# Antibody swaps against an HTH luxR-type domain-containing protein

The target is an HTH luxR-type domain-containing protein from Poribacteria bacterium.

Target sequence: MPKRVSAKQLLTACRMSFDGKSNREIANALDFSETTVSNWRKLDIWQEFEAELIDAYKQKVLNLESVTPS

Starting antibody Fv, numbered sequentially along each chain: VH: QVQLLESGGKLVKPGGSLRLSCAASGFTFSSYDMIWIRQAPGKGLEWISYITGDGSSTIYADSLMGRFTISRDNAKNSLYLQMNSLRTEDTAVYYCARANIPDKLLEGLVPIPDHWGQGTLVTVSS VL: DIVMTQSPLSLPVTPGEPASISCRSSQSLLLRPGNNLLEWYLQKPGQSPQLLIYLASNRASGVPDRFSGSGSGTDFTLKISRVEAEDAGVYYCMQRFDLPLTFGGGTKVEIK

A model of the two together, with the target as the first chain:
Amino acid sequence: MPKRVSAKQLLTACRMSFDGKSNREIANALDFSETTVSNWRKLDIWQEFEAELIDAYKQKVLNLESVTPS
Amino acid sequence: QVQLLESGGKLVKPGGSLRLSCAASGFTFSSYDMIWIRQAPGKGLEWISYITGDGSSTIYADSLMGRFTISRDNAKNSLYLQMNSLRTEDTAVYYCARANIPDKLLEGLVPIPDHWGQGTLVTVSS
Amino acid sequence: DIVMTQSPLSLPVTPGEPASISCRSSQSLLLRPGNNLLEWYLQKPGQSPQLLIYLASNRASGVPDRFSGSGSGTDFTLKISRVEAEDAGVYYCMQRFDLPLTFGGGTKVEIK
Repeated sequence: MPKRVSAKQLLTACRMSFDGKSNREIANALDFSETTVSNWRKLDIWQEFEAELIDAYKQKVLNLESVTPS
Repeated sequence: QVQLLESGGKLVKPGGSLRLSCAASGFTFSSYDMIWIRQAPGKGLEWISYITGDGSSTIYADSLMGRFTISRDNAKNSLYLQMNSLRTEDTAVYYCARANIPDKLLEGLVPIPDHWGQGTLVTVSS
Repeated sequence: DIVMTQSPLSLPVTPGEPASISCRSSQSLLLRPGNNLLEWYLQKPGQSPQLLIYLASNRASGVPDRFSGSGSGTDFTLKISRVEAEDAGVYYCMQRFDLPLTFGGGTKVEIK
């Protein structure tokens, strides 16, 4: 399993996953196998990217609540 | 004591073929990804190709248009570059480099060229 | 392709004085906080390139502490606090955020 991926490809894949794309959709878009994309999800760096996307989303939600009272 | 020694560079005519070698010592060769990088005379550095430690995956710069093939023989501690359909713009010093991952978190990403050989000169001229 | 732009092209320096080299990328090289996928190399006259700095700010083994790297995102700097004669050569930045790996055009440091 020593395939290497660029940081740009990995970030793109992680963003697509966060937006609701399946492994098949990601694999097709980036020209990799579904198995390769599934293995990316196990990488420590993937899990960190995912956590950062979640944190950024939480900050955006908190800012909207503080600026736009209903 | 990492040592990399390229050989096989010489004068060839356009359209010709040439095979470069890189002899590795001072480290466990099969544990490291390897890279070819070239430098045209008086010019900057250009990445050519990449191969994983076990040889299972290769990546090439698009500008090569499938003319070059990277390979390795881990039993012989040797890296190779087969160059076909050579053009005058392929004239360069060709370096092999060892690639290393600096941090476990970065596993899976393209590693760093951390040691380079002396280079071997390929001249493509009529 | 990510374009790497170095300045200056040539840098004459008096021994003992500081030197500063700039490298800019056409896209952010930031992987995570503290990890920019940018390396610095020195090619001394007649020699192959040698790694100086990795991940923008970490000195490679055996590199003197007068060399330091800084910057994040798209703007990076290599500094030499007190230039010595052995520091002469061409300095290159390289990105490995995306393929193809790409290098800056180089900065030639000359001792006056």

All structures and outcomes here are computed predictions, and none has been confirmed by experiment.

## Heavy-chain S56W/E107M, light-chain D98N

The starting design is the first reference. Its heavy-chain S56 grazes target P2, and E107 grazes target L43 and I45. Light-chain D98 hydrogen-bonds to target S6 and forms a salt bridge with target K8.

The mutant ranks far lower and has no reliable pose. Asparagine cannot keep the salt bridge, but the two other swaps may also contribute.

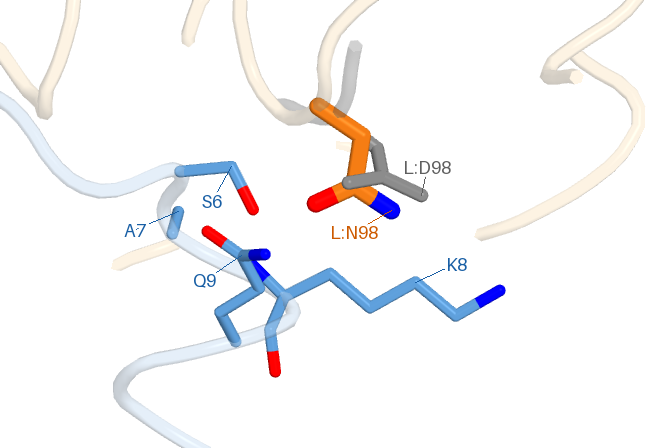
Light-chain D98N overlaid on the reference pose near target S6 and K8, with old side chains gray, new ones orange and target residues blue. Throughout, dashed lines are the polar contacts of just the one model drawn; the text goes by what most predictions agree on, which may be fewer bonds.

## Heavy-chain L105Y, light-chain F97I

Heavy-chain L105 lies against target D44, I45 and E48. Light-chain F97 makes backbone hydrogen bonds with target A7 and K8 and packs against both, as well as L11.

Predicted binding is much worse. Y105 loses target D44, while I97 keeps the backbone bonds but packs only against target K8. Light-chain D98 also loses its salt bridge. Isoleucine may be too short to replace the ring, though the tyrosine could share the blame.

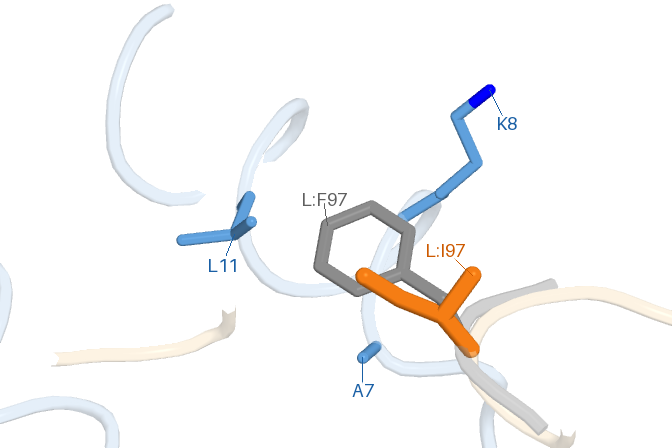
Light-chain F97I beside target A7, K8 and L11.

## Heavy-chain I101V, light-chain L31V

Heavy-chain I101 brushes target R4, and light-chain L31 rests on target F49.

The pair is predicted to be harmless, and the reference stays. Both valines keep those contacts, so a slightly smaller hydrophobic side chain seems sufficient. The salt bridge from heavy-chain K104 to target D44 disappears without evident cost.

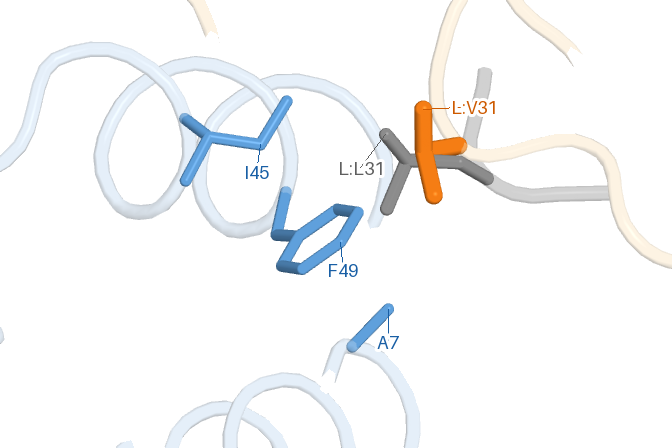
Light-chain L31V with target A7, I45 and F49.

## Heavy-chain D33R, light-chain F97M/D98L

Heavy-chain D33 forms a salt bridge with target R4, while light-chain F97 and D98 hold target S6 to K8 and L11.

These swaps are predicted to destabilize the complex severely, leaving its arrangement uncertain. Two salt bridges become impossible, and a positive charge would face target R4, either of which could contribute.

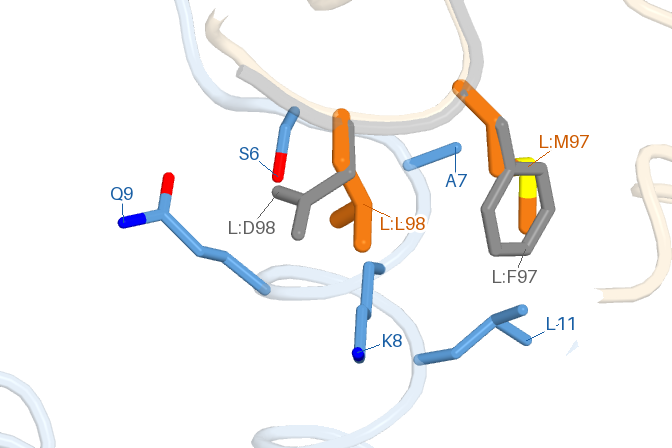
Light-chain F97M/D98L placed on the reference pose near target S6, A7, K8 and L11.

## Heavy-chain L105R/G108P

Both positions are in CDR-H3. L105 packs against target D44, I45 and E48, and G108 makes a backbone hydrogen bond with target V5.

The mutant ranks higher and becomes the reference. P108 keeps the bond and adds packing against target V5 and L43, whereas R105 only skims target I45. Heavy-chain V110 gains a backbone bond to target V5, and light-chain L31 moves from target F49 to L11. Heavy-chain K104 loses its salt bridge. Proline may stiffen the loop in a useful shape while supplying nonpolar surface, but neither swap is tested alone.

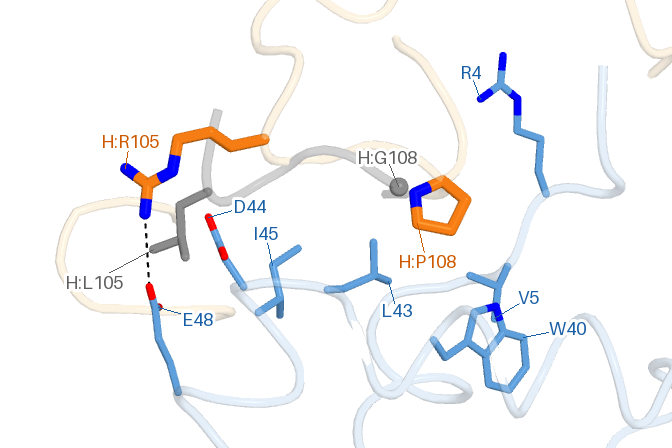
Heavy-chain L105R/G108P among target V5, L43, D44, I45 and E48.

## Heavy-chain T58A/E107R

T58 has no consistent contact with the target, and E107 now lies at the edge of target R4.

The swaps are predicted to be very harmful, and no dependable pose emerges. Repulsion between R107 and target R4 is plausible, although T58A could disturb CDR-H2.

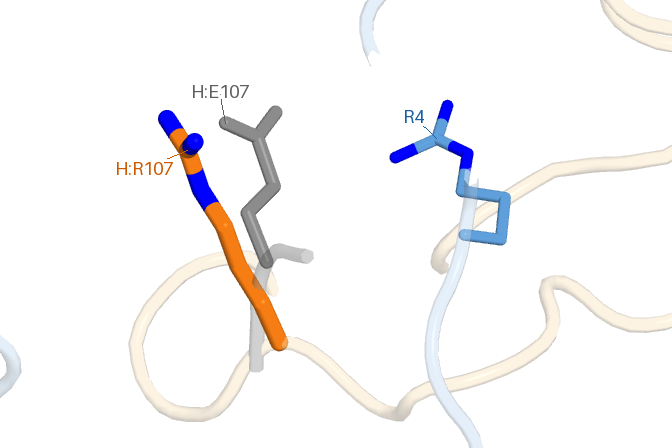
Heavy-chain E107R overlaid on the reference pose beside target R4.

## Heavy-chain L106P, light-chain L31P

Heavy-chain L106 lightly touches target I45, and light-chain L31 packs against target L11 and I45.

Ranking falls steeply, and the model cannot place the antibody with confidence. Proline restricts the backbone and removes its hydrogen-bond donor, which may distort either loop.

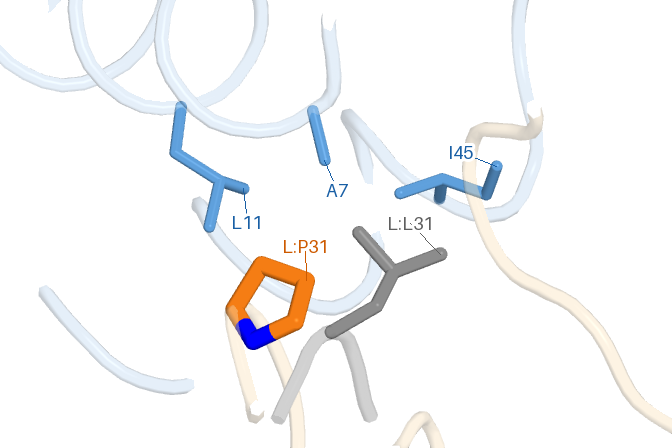
Light-chain L31P placed on the reference pose near target A7, L11 and I45.

## Heavy-chain D33N/L106I/E107K

D33 pairs with target R4, while L106 and E107 make marginal contact with target I45 and R4, respectively.

This mutant is predicted to bind far worse, with no settled pose. Two acids near target R4 are removed and a base is added, so poor charge matching is a likely cause.

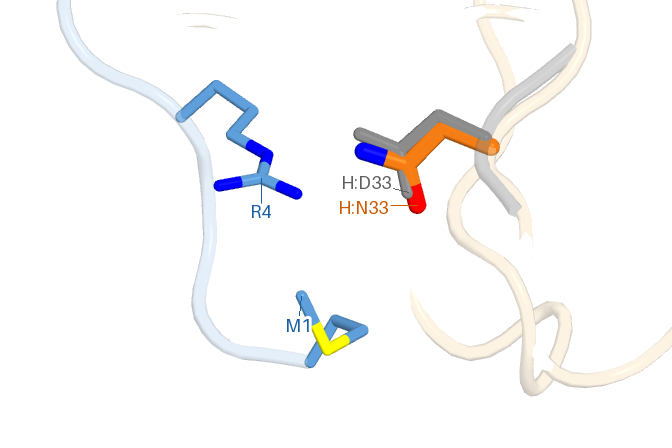
Heavy-chain D33N overlaid on the reference pose near target M1 and R4.

## Heavy-chain D54I, light-chain Q27R/F97V

Heavy-chain D54 hydrogen-bonds to the backbone of target M1. Light-chain Q27 hydrogen-bonds to target K8, and F97 covers target A7, K8 and L11.

The combination ranks far below the reference and yields no trustworthy pose. It removes a polar group, puts arginine near a lysine and shrinks a packing residue, and these effects cannot be separated.

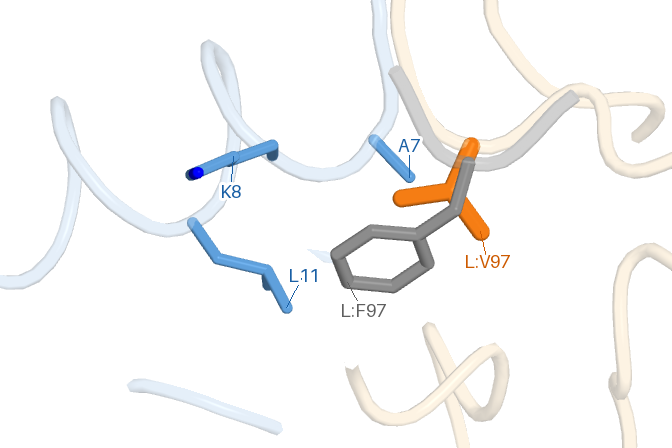
Light-chain F97V placed on the reference pose near target A7, K8 and L11.

## Light-chain L31V/R32S

In CDR-L1, L31 packs against target L11 and I45, and R32 forms a salt bridge with target E48.

The ranking is essentially unchanged, so the reference is kept. V31 retains both contacts and adds target A7, while S32 hardly reaches target E48. Heavy-chain L106 and L109 gain packing against target I45. The salt bridge appears dispensable, or else the new packing offsets its loss.

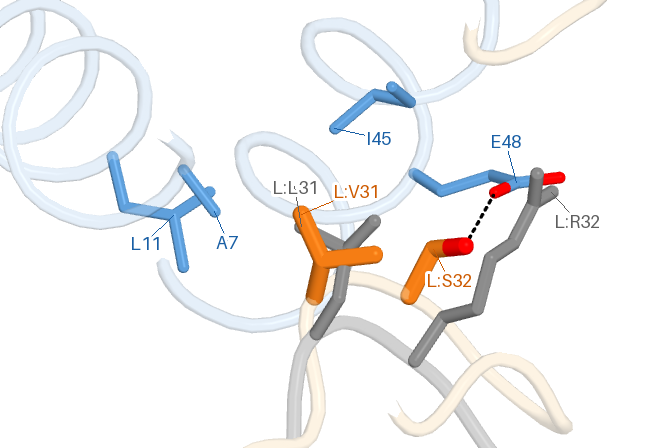
Light-chain L31V/R32S with target A7, L11, I45 and E48.

## Heavy-chain P111L, light-chain D98Y

Heavy-chain P111 lies against target R4. Light-chain D98 hydrogen-bonds to target S6 and packs against K8.

Strong destabilization of the complex is predicted, and the pose is unresolved. Both replacements are bulkier and may crowd the target.

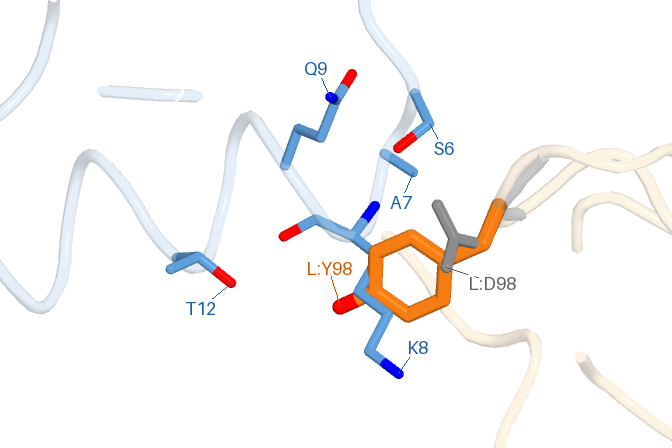
Light-chain D98Y overlaid on the reference pose near target S6, K8 and T12.

## Heavy-chain D33Q/P108F, light-chain F97V

Heavy-chain D33 pairs with target R4, P108 contacts target V5 and L43, and light-chain F97 spans target A7, K8 and L11.

The mutant ranks much lower, without a credible pose. Lost charge, a looser CDR-H3 and reduced light-chain packing are all possible reasons.

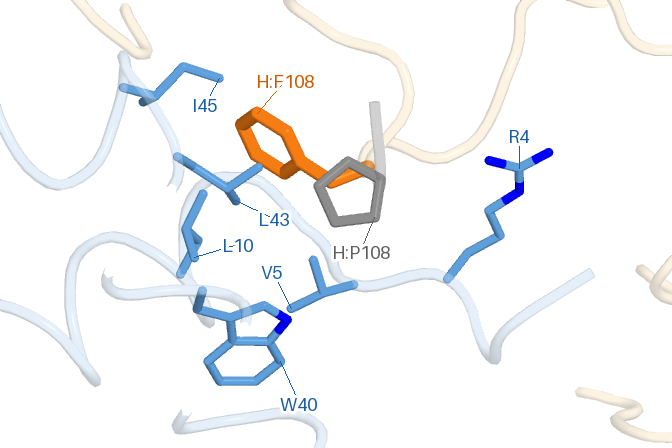
Heavy-chain P108F placed on the reference pose near target V5, W40 and L43.

## Heavy-chain S56G/V110S

S56 grazes target M1, and V110 shares a backbone hydrogen bond with target V5.

Predicted binding is about the same, and the swaps are not carried forward. G56 has no lasting contact, S110 only brushes target V5, and heavy-chain P111 no longer packs against target R4. The contacts do not explain why these losses cost so little.

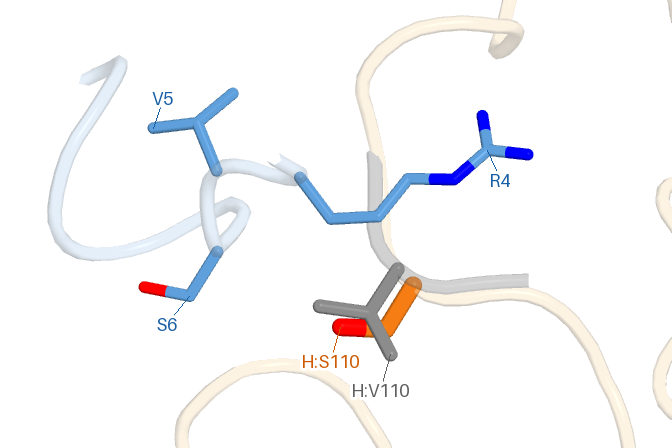
Heavy-chain V110S beside target R4, V5 and S6.

## Heavy-chain E107Y, light-chain D98P

Heavy-chain E107 sits just within reach of target R4, and light-chain D98 engages target S6 and K8.

A large harmful effect is predicted, with no reliable placement of the antibody. Each swap removes an acid near a basic target residue, and proline may also bend CDR-L3.

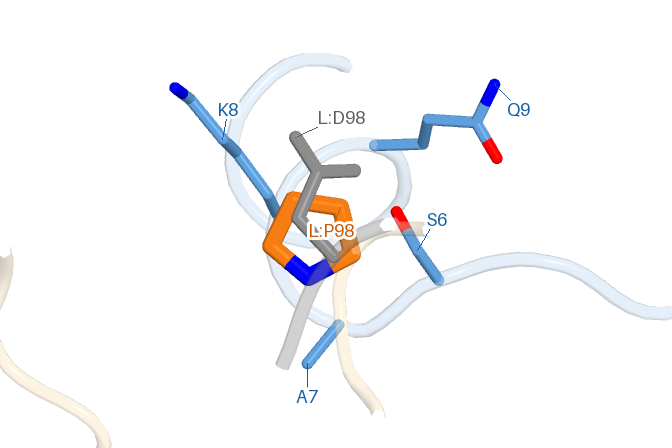
Light-chain D98P overlaid on the reference pose near target S6, A7 and K8.

## Heavy-chain S57R/L109M

S57 packs against target K3, and L109 against target V5 and A7.

The pair ranks far lower. R57 contacts target P2 instead, and M109 keeps only target A7. Heavy-chain V110 loses its backbone bond, and light-chain L31 loses target L11. Methionine may fit less snugly than branched leucine, or arginine may displace the target's basic N-terminus.

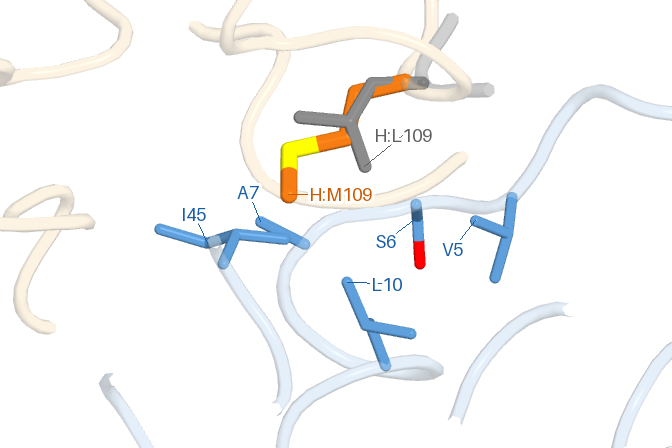
Heavy-chain L109M with target V5, A7, L10 and I45.

## Heavy-chain D33P, light-chain L37V/F97W

Heavy-chain D33 supplies a salt bridge to target R4. Light-chain L37 skims target A7, and F97 packs against target A7, K8 and L11.

The complex is predicted to be much less stable, and its pose is uncertain. Tryptophan may be too large, but the loss of the acid at heavy-chain 33 could be enough on its own.

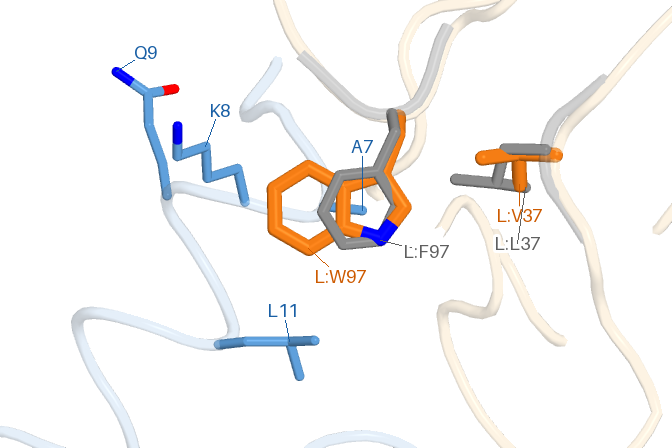
Light-chain L37V/F97W placed on the reference pose near target A7, K8 and L11.

## Heavy-chain T52R/G53A, light-chain R32N

In heavy-chain CDR-H2, T52 grazes target M1 and P2, and G53 grazes target M1. Light-chain R32 forms a salt bridge with target E48.

Predicted to bind better, this mutant becomes the reference. R52 packs against target M1 and R4 and hydrogen-bonds to the backbone of P2. A53 also packs against target M1, and N32 hydrogen-bonds to target E48. The fuller grip on the N-terminus may explain the gain. R52 brings a like charge close to target R4, which the acids at heavy-chain 33 and 107 may offset.

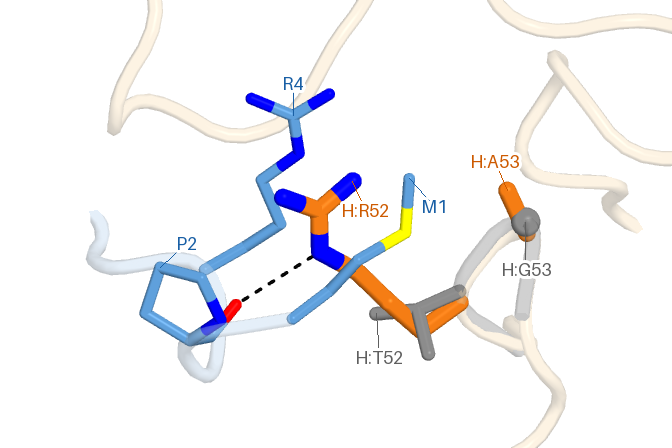
Heavy-chain T52R/G53A beside target M1, P2 and R4.

## Heavy-chain R52T/E107S/P111G

R52 contacts target M1, P2 and R4. E107 now makes a salt bridge and a backbone hydrogen bond with target R4, and P111 packs against that same arginine.

The mutant ranks far lower, and the reference stands. T52 makes only glancing contacts, S107 keeps just the backbone bond, and G111 has no steady contact. Heavy-chain A53 also loses target M1. Weakening three contacts around target R4 at once probably accounts for the drop.

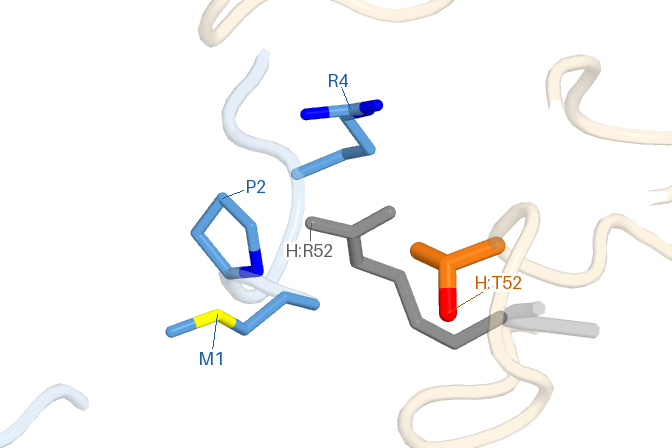
Heavy-chain R52T beside target M1, P2 and R4.

## The resulting design

The best design carries heavy-chain T52R/G53A/L105R/G108P and light-chain R32N. It ranks far higher than the start, and its predicted interface is confident.

Final sequence: VH: QVQLLESGGKLVKPGGSLRLSCAASGFTFSSYDMIWIRQAPGKGLEWISYIRADGSSTIYADSLMGRFTISRDNAKNSLYLQMNSLRTEDTAVYYCARANIPDKRLEPLVPIPDHWGQGTLVTVSS VL: DIVMTQSPLSLPVTPGEPASISCRSSQSLLLNPGNNLLEWYLQKPGQSPQLLIYLASNRASGVPDRFSGSGSGTDFTLKISRVEAEDAGVYYCMQRFDLPLTFGGGTKVEIK

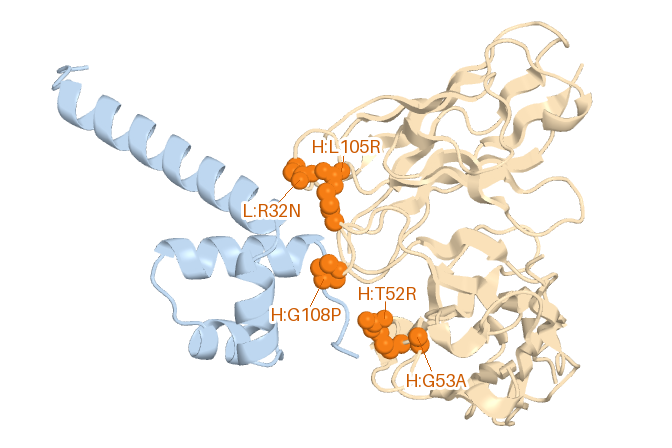
The whole final complex, with the target pale blue, the binder pale orange and side chains that differ from the start as orange spheres.

## What the target wants from a binder

The predictions favor a close grip on target M1 to K8, though swaps made in groups leave individual contributions uncertain. Around target R4 they favor acids at heavy-chain 33 and 107, with Y50 and P111 providing packing. Target M1 and P2 suit a long hydrogen-bond donor at heavy-chain 52, a small nonpolar residue at 53 and polar D54. Along target V5, the favored CDR-H3 combines backbone hydrogen bonds with proline at 108 and leucine at 109.

On the light chain, the predictions favor phenylalanine at 97 against target A7, K8 and L11, aspartate at 98 for target S6 and K8, and glutamine at 27 for target K8. Light-chain 31 accepts leucine or valine, and 32 seems not to need a charge.

The changes to avoid are removing the acids that face target R4 and K8, replacing light-chain F97, and adding proline at light-chain 31 or 98 or heavy-chain 33 or 106. Every mutant containing one of these ranks far lower than its reference.